# Editing an antibody Fv against dynein light chain roadblock

Target, dynein light chain roadblock: MSEVEETLKRIQSHKGVLGVIVVNQEGIPIRTTMDNATTVQYAGLLHSLTAKTRVTVRDLDPMNELYFLRIRTKKHEIMVAPDKDYLLIVVQNPSSNS

Starting antibody Fv, heavy-chain then light-chain variable domain, each numbered sequentially from its first residue: VH: QVQLVQSGAEVKKPGSSVKVSCKASGYTLRKSATHWVRQAPGQGLEWMGVIRLAFDTTDYNQRFKGRVTITADESTSTAYMELSSLRSEDTAVYYCAREQTGKPGMDYWGQGTLVTVSS VL: DIVMTQTPLSLSVTPGQPASISCRSSRSLAVSDFLNTLHWYLQKPGQSPQLLIYKVSERFIGVPDRFSGSGSGTDFTLKISRVEAEDVGVYYCSQDLLKPQTFGQGTKLEIK

Structure prediction before any mutation:
Amino acid sequence: MSEVEETLKRIQSHKGVLGVIVVNQEGIPIRTTMDNATTVQYAGLLHSLTAKTRVTVRDLDPMNELYFLRIRTKKHEIMVAPDKDYLLIVVQNPSSNS
Amino acid sequence: QVQLVQSGAEVKKPGSSVKVSCKASGYTLRKSATHWVRQAPGQGLEWMGVIRLAFDTTDYNQRFKGRVTITADESTSTAYMELSSLRSEDTAVYYCAREQTGKPGMDYWGQGTLVTVSS
Amino acid sequence: DIVMTQTPLSLSVTPGQPASISCRSSRSLAVSDFLNTLHWYLQKPGQSPQLLIYKVSERFIGVPDRFSGSGSGTDFTLKISRVEAEDVGVYYCSQDLLKPQTFGQGTKLEIK
Repeated sequence: MSEVEETLKRIQSHKGVLGVIVVNQEGIPIRTTMDNATTVQYAGLLHSLTAKTRVTVRDLDPMNELYFLRIRTKKHEIMVAPDKDYLLIVVQNPSSNS
Repeated sequence: QVQLVQSGAEVKKPGSSVKVSCKASGYTLRKSATHWVRQAPGQGLEWMGVIRLAFDTTDYNQRFKGRVTITADESTSTAYMELSSLRSEDTAVYYCAREQTGKPGMDYWGQGTLVTVSS
Repeated sequence: DIVMTQTPLSLSVTPGQPASISCRSSRSLAVSDFLNTLHWYLQKPGQSPQLLIYKVSERFIGVPDRFSGSGSGTDFTLKISRVEAEDVGVYYCSQDLLKPQTFGQGTKLEIK
């Protein structure tokens, strides 16, 4: 718990970070800096996408594994990283202009 | 002192549009979300939508699809809600309300703006 | 849309007596111990709504401790341990689990 809190604080301090969500293995958000509805929406969709991406990486090379997923959109950049028992989702400015 | 001050009452004809303003003081619009909620006479509360400037997003209640536009002007610290194609059923008090980042719930509300739609 | 149903719709209470308001959601609001998506508002006569309880049980600043919220899943309760004259108004529950946010139909509290 305190290790997750310290990691959240460190990430939130980075320039351009708009929000952080921590999701458990079941896709349930357990920490967030964003609104409830956005948190639930992002957690569900990105957990599902990450699961499919893991399969794709393993299908391409069974000896490989997914370390992180970076999605750049018109409005945001979203970084999704598995970390042991958690999925870390970071929403940030796409060019770090702020 | 957190305060939201809305524009005055309006009387509109069916088919026209209304734009209600909500001037915020005591906080920064970008660090919060601004919600719009309406209340028809003698009725309950109905959520219309929200603008989150930091995320560059707006979200709308699908019941108003295509009729509601929520905007904000950071230089004047003012949020706006425009409702088009007005109907008599749109007669209501319209509220703006603040939600702080990381603290769910609409903690401070404007005084309300009565919009009356009559032929 | 998640439908929020309040009971009773009206209640009349002798000053100093307890009051209890129920709010039921059409689907579970349970997400985790840390993400609570049920909130309560009070609209006093002639006033804008004001935040009373957020995240099921957290009192907003300045709210007296005679107000308490509880519940989980689909069933939530607002309790007032001793009703005072200033508590008169309409109480609304709301959910922000899914868009659109929705409110209960309101519970009018009056003093006998």

No measured affinities support the binding outcomes described here; they are predictions, and the structures are computed too.

## Light-chain F34→R

The first edit replaced F34 in CDR-L1, an aromatic residue that packed against I30 and R31 on a strand of the target, with a long, positively charged arginine. The effect of F34→R on predicted binding, judged against the current lead (here the starting design), was a large reduction. The model could no longer place the complex reliably, so no new contacts can be read from it. A likely reason is charge: the edit put an arginine where the old side chain had sat against the target's own R31, and gave up a hydrophobic surface beside I30. The starting design stayed in the lead.

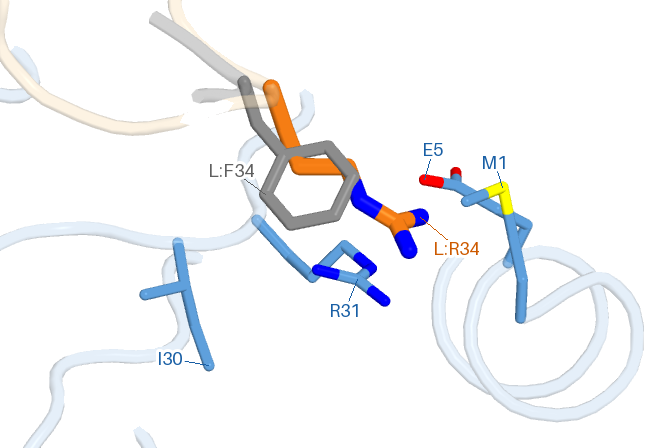
Close-up of light-chain F34→R, with the old side chain in gray, the new one in orange and target residues M1, E5, I30 and R31 in blue. In every panel, a dashed line is a polar contact in that particular model; the text goes by what most predictions agree on, which may be fewer bonds.

## Light-chain L35→F

Next to F34 in CDR-L1, L35 packed on the target's P29, in a loop, and on N36 and T39, in a helix. The edit exchanged this branched aliphatic side chain for a larger, flat aromatic one. Our model suggested that L35→F hinders recognition of the target, by a plain margin. Again the complex had no dependable predicted arrangement. Both side chains are hydrophobic, so the loss probably reflects size and shape: phenylalanine may be too bulky for the space leucine filled. The lead did not change.

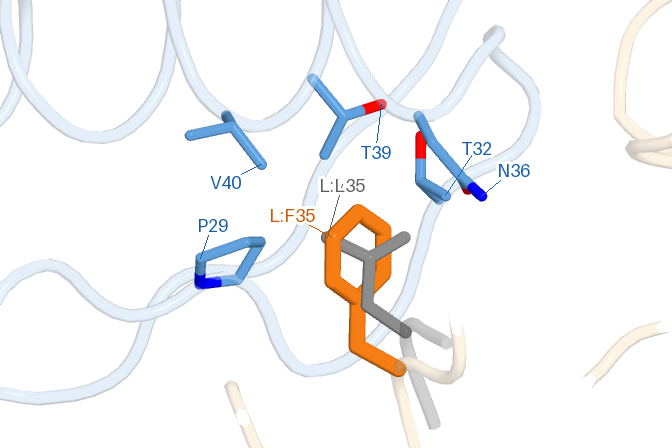
Close-up of light-chain L35→F with target residues P29, T32, N36, T39 and V40.

## Light-chain T37→D

T37, also in CDR-L1, packed against N36 at the start of the target's helix. The edit gave this small, polar position a negative charge. Swapping in T37→D was predicted to leave the design a much weaker binder of the target. The model gave no trustworthy placement for the aspartate. The old contact was with an uncharged residue, so the modelled contacts do not show what the new charge would clash with; an acid may simply be poorly tolerated here. The lead was kept.

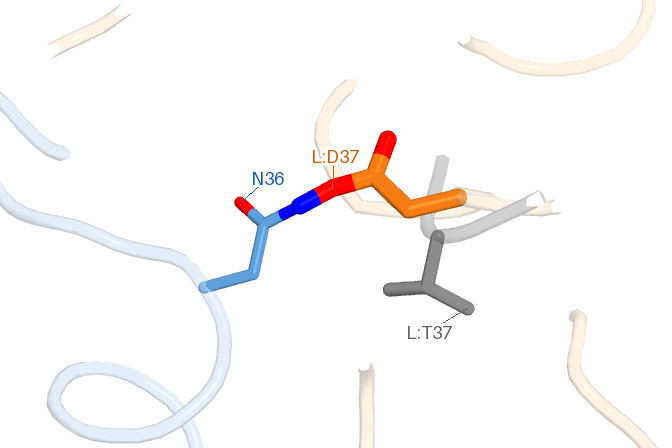
Close-up of light-chain T37→D with target residue N36.

## Light-chain T37→I

The same threonine, still packed on the target's N36 in the current lead, was then changed to isoleucine, which is uncharged, somewhat larger and entirely hydrophobic. In the T37→I variant, the bond with the target was predicted to be far weaker than in the current lead. The predicted complex was once more too uncertain to yield contacts. Since an added charge and an added greasy surface both fared badly, the position may favor a small, neutral, polar side chain beside N36. The lead was unchanged.

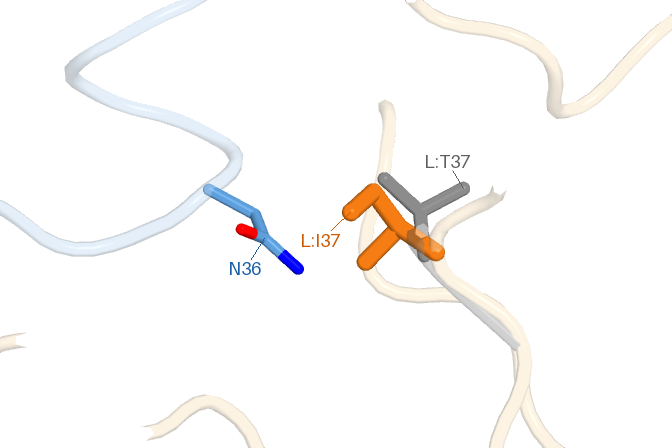
Close-up of light-chain T37→I, laid onto the earlier design's pose, with target residue N36.

## Heavy-chain E99→Q

Heavy-chain E99, in CDR-H3, made only slight contact with the target's D35. The edit kept the side chain's length and polarity but removed its negative charge. The effect of E99→Q on predicted binding, judged against the current lead, was a large reduction. The model found no reliable arrangement for the variant. The contacts do not explain this: taking a negative charge away from the neighborhood of an acidic target residue might have been expected to help. The glutamate may matter in some way that its target contacts don't reveal. The lead stayed put.

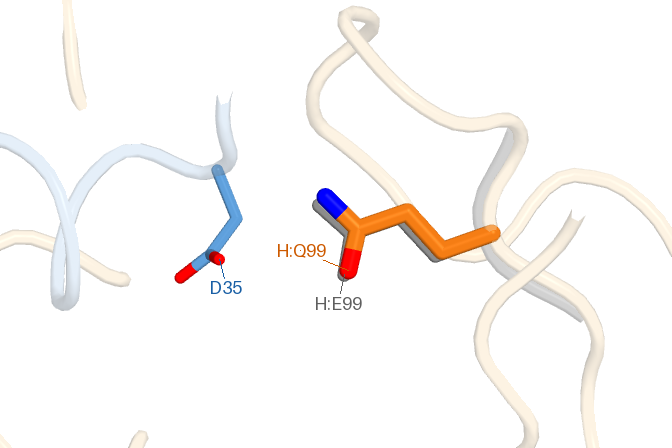
Close-up of heavy-chain E99→Q with target residue D35.

## Heavy-chain T101→Q

T101, two positions further along CDR-H3, came only marginally into contact with the target's T33. The edit replaced it with glutamine, a longer side chain ending in an amide. Our model suggested that T101→Q enhances recognition of the target, a plain improvement. The Q101 side chain formed hydrogen bonds to the backbone of L18, on a strand, and of T33, in a loop. The extra length and the amide's hydrogen-bonding ability probably account for the gain. This design became the current lead.

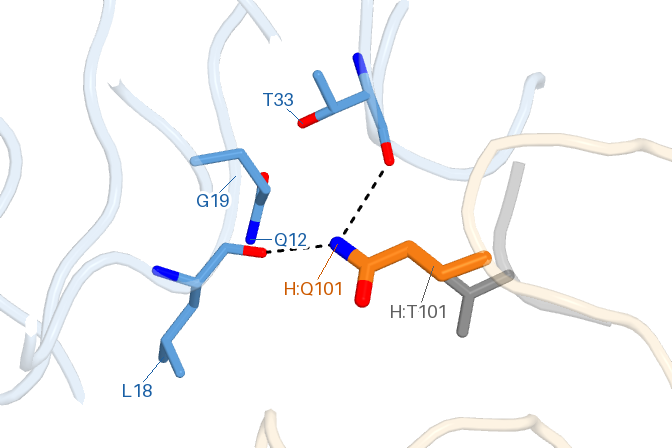
Close-up of heavy-chain T101→Q with target residues Q12, L18, G19 and T33.

## Heavy-chain R52→K

R52, in CDR-H2, packed on the target's D35 and formed a salt bridge with it. The edit substituted lysine, which is also positively charged but has a simpler, slimmer end group. Swapping in R52→K was predicted to leave the design about as good a binder of the target as before. K52 kept the salt bridge to D35 and added a hydrogen bond to T38 in the helix. Keeping the positive charge opposite D35 is the likely reason little changed. With no predicted gain, the arginine version remained the lead.

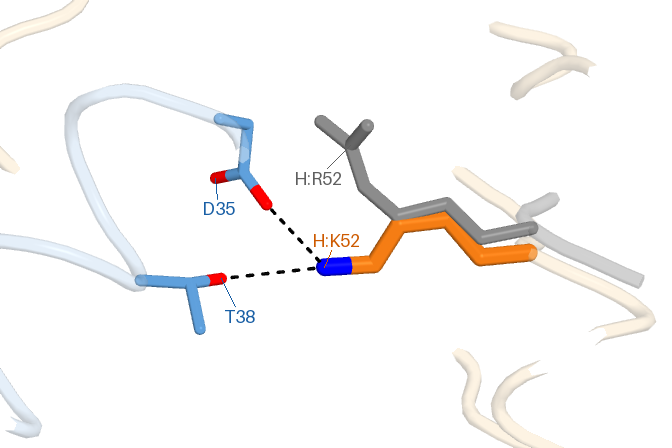
Close-up of heavy-chain R52→K with target residues D35 and T38.

## Heavy-chain R52→Y

The same arginine, with its salt bridge to the target's D35, was next replaced by tyrosine, which is aromatic and neutral but can still form hydrogen bonds. In the R52→Y variant, the bond with the target was predicted to be weaker than in the current lead. Y52 did pack on D35 and hydrogen-bond to it. Elsewhere, heavy-chain F55 gained packing on the target's V91 and heavy-chain G102 a backbone pairing with T33, while Q101 lost its hydrogen bond to the T33 backbone. Alongside the lysine result, this suggests that a positive charge facing D35 is worth more than an aromatic ring. R52 was retained.

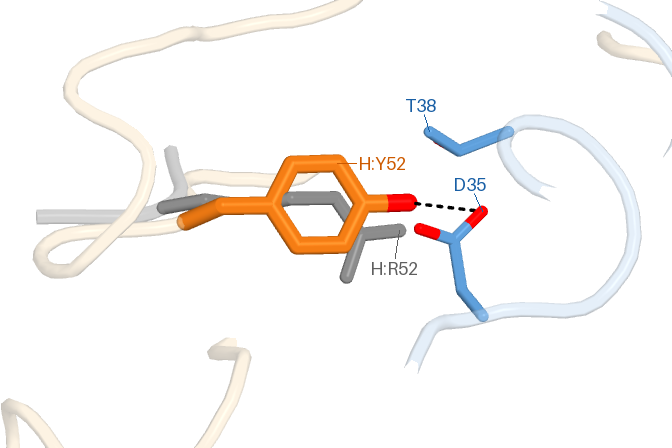
Close-up of heavy-chain R52→Y with target residues D35 and T38.

## Light-chain L35→I

L35 came up again, this time as isoleucine. In the current lead, the leucine packed on the target's P29 and N36. The edit kept the side chain's size and hydrophobicity and moved its branch point closer to the backbone. The effect of L35→I on predicted binding, judged against the current lead, was a large improvement. I35 packed on P29 and along the strand residues I30, R31 and T32, no longer on N36. Light-chain S32 also gained packing on I30, while light-chain F34 lost its contact there and heavy-chain F55 lost its packing on H76. The different branching probably suits the strand better, whereas the bulkier phenylalanine had done poorly. This design became the current lead.

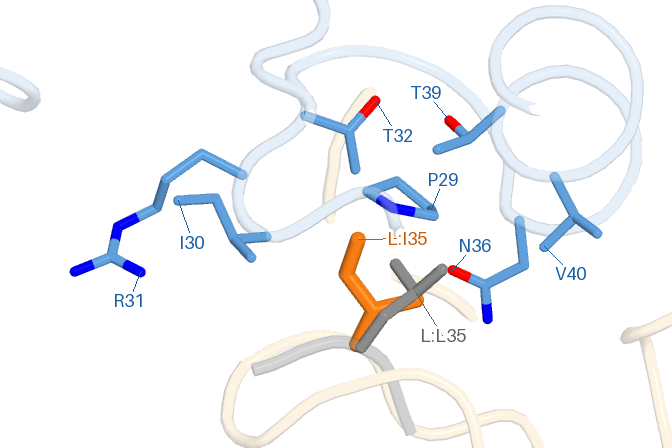
Close-up of light-chain L35→I with target residues P29, I30, R31, T32, N36, T39 and V40.

## Light-chain L98→Y

In CDR-L3, L98 made only a fleeting contact with A37 in the target's helix. The edit brought in a large, aromatic tyrosine. Our model suggested that L98→Y does not appreciably affect recognition of the target. Y98 made no lasting contact of its own. Heavy-chain F55 gained packing on H76 and heavy-chain G102 a backbone pairing with T33, but light-chain D96 lost its backbone pairing with A37. The position probably tolerates the change because its side chain does little at the interface. The lead was not replaced.

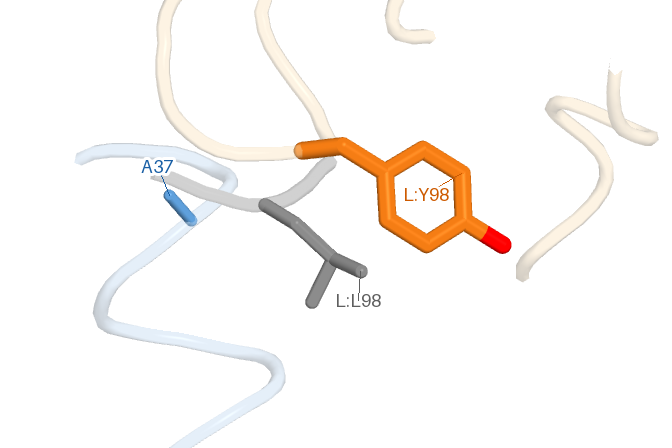
Close-up of light-chain L98→Y with target residue A37.

## Light-chain N36→V

The antibody's own N36, in CDR-L1, formed a hydrogen bond through its backbone to the target residue that is also numbered N36. The edit exchanged its polar side chain for a small hydrophobic one. Swapping in N36→V was predicted to leave the design about equally good at binding the target. V36 kept the same backbone hydrogen bond. That bond does not depend on the side chain, which plausibly explains the neutral result. The asparagine version continued as the lead.

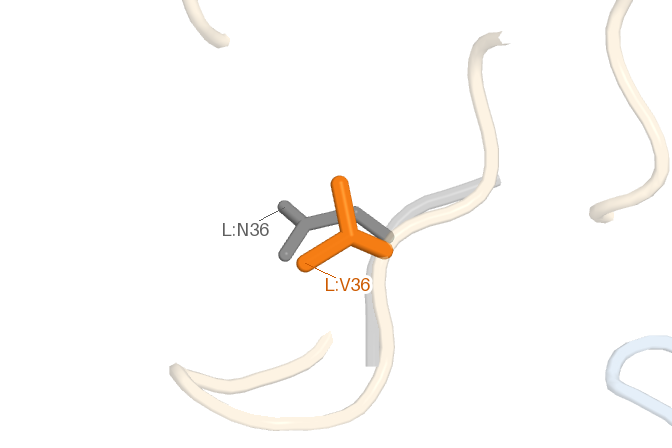
Close-up of light-chain N36→V; no target residue is close enough to be drawn.

## Heavy-chain Q101→L

This edit returned to Q101 in CDR-H3, whose side chain hydrogen-bonded to the backbone of the target's L18 and T33. Leucine is hydrophobic and cannot make such bonds. In the Q101→L variant, the bond with the target was predicted to be weaker than in the current lead. Both hydrogen bonds disappeared, leaving L101 with a marginal contact to T33. The loss of polar pairing is the likely cause, consistent with the earlier gain from threonine to glutamine. Q101 stayed.

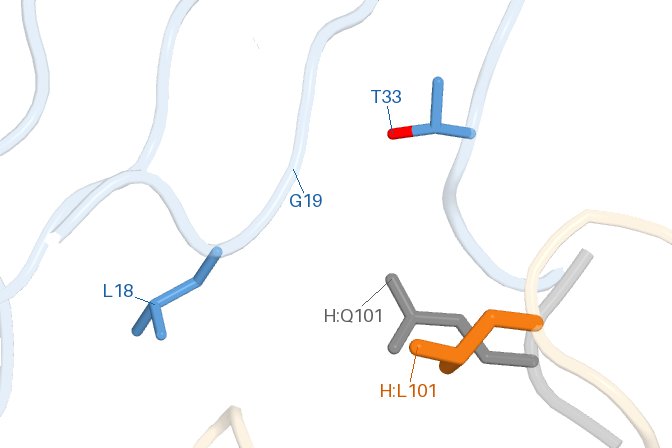
Close-up of heavy-chain Q101→L with target residues L18, G19 and T33.

## Light-chain D96→G

D96, in CDR-L3, packed on the target's N36, hydrogen-bonded to it, and paired backbone to backbone with A37. The edit removed the side chain altogether by substituting glycine. The effect of D96→G on predicted binding, judged against the current lead, was a large reduction. The variant had no dependable predicted arrangement. Glycine has no side chain with which to replace the contacts to N36, and its added flexibility may also have hurt. The lead kept its aspartate.

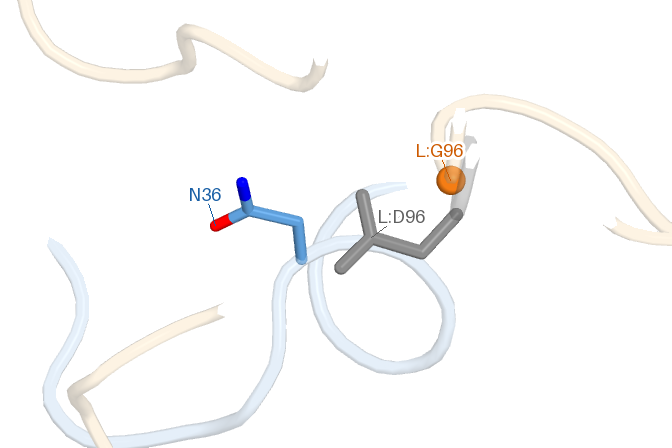
Close-up of light-chain D96→G with target residue N36.

## Light-chain L97→I

The neighboring L97 packed on V40 in the target's helix. The edit made the same leucine-to-isoleucine exchange already seen at position 35. Our model suggested that L97→I hinders recognition of the target, by a plain margin. I97 made only slight contact with A37 and V40. With size and hydrophobicity nearly unchanged, the shape of leucine probably reaches V40 better. L97 was kept.

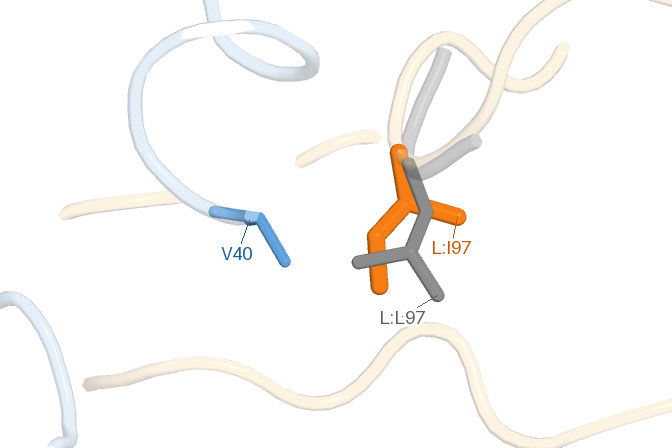
Close-up of light-chain L97→I with target residue V40.

## Heavy-chain T57→I

T57, in CDR-H2, only grazed the target's H76, in a loop. The edit replaced it with the larger, hydrophobic isoleucine. Swapping in T57→I was predicted to leave the design a weaker binder of the target. Yet I57 packed on H76 more fully than threonine had, so the contacts do not explain the loss. The lead stood.

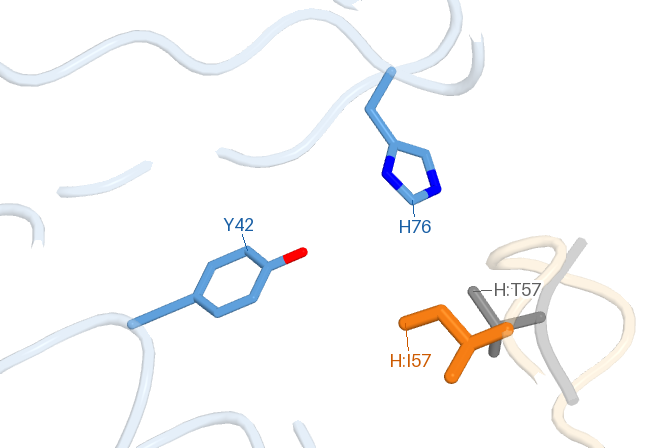
Close-up of heavy-chain T57→I with target residues Y42 and H76.

## The final design

The best design overall was the starting antibody with heavy-chain T101→Q plus light-chain L35→I. It was predicted to bind far more strongly than the start, with moderate confidence in its modelled interface.

Final design, heavy-chain then light-chain variable domain: VH: QVQLVQSGAEVKKPGSSVKVSCKASGYTLRKSATHWVRQAPGQGLEWMGVIRLAFDTTDYNQRFKGRVTITADESTSTAYMELSSLRSEDTAVYYCAREQQGKPGMDYWGQGTLVTVSS VL: DIVMTQTPLSLSVTPGQPASISCRSSRSLAVSDFINTLHWYLQKPGQSPQLLIYKVSERFIGVPDRFSGSGSGTDFTLKISRVEAEDVGVYYCSQDLLKPQTFGQGTKLEIK

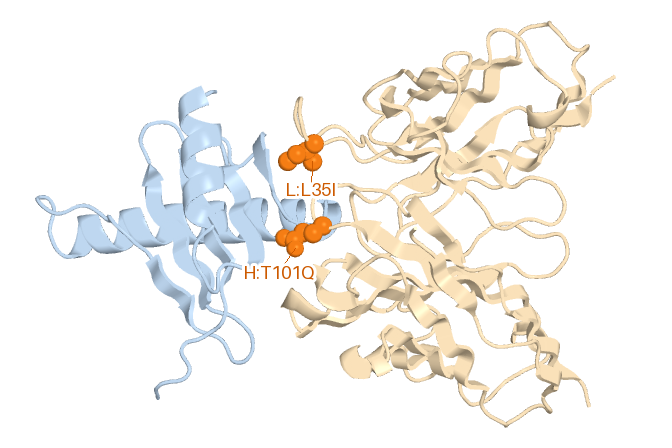
The whole final complex, with the target in pale blue, the binder in pale orange and the side chains that differ from the start as orange spheres.

## What this target wants from a binder

The predictions favor a positive charge at heavy-chain 52, facing the target's D35: arginine and lysine came out about equal, and neutral tyrosine did worse. At heavy-chain 101 they favor a side chain that can hydrogen-bond to the backbone of L18 and T33; glutamine did better than either threonine or leucine.

Along the strand from I30 to T32 and the adjoining P29, they favor isoleucine at light-chain 35, over leucine and over bulky phenylalanine. At light-chain 34 an aromatic residue is preferable to arginine, which would sit near the target's R31.

Around the start of the helix, the predictions favor keeping light-chain D96 for N36, leucine at light-chain 97 for V40, and threonine at light-chain 37, where both a charge and a larger hydrophobic group were costly. Light-chain 36 works through its backbone and 98 contributes little, so both tolerated the one change tried.

Two cautions remain unexplained: the predictions favor leaving heavy-chain E99 and T57 alone, although their contacts do not show why. The T57→I result also warns that more packing on the target does not guarantee stronger predicted binding.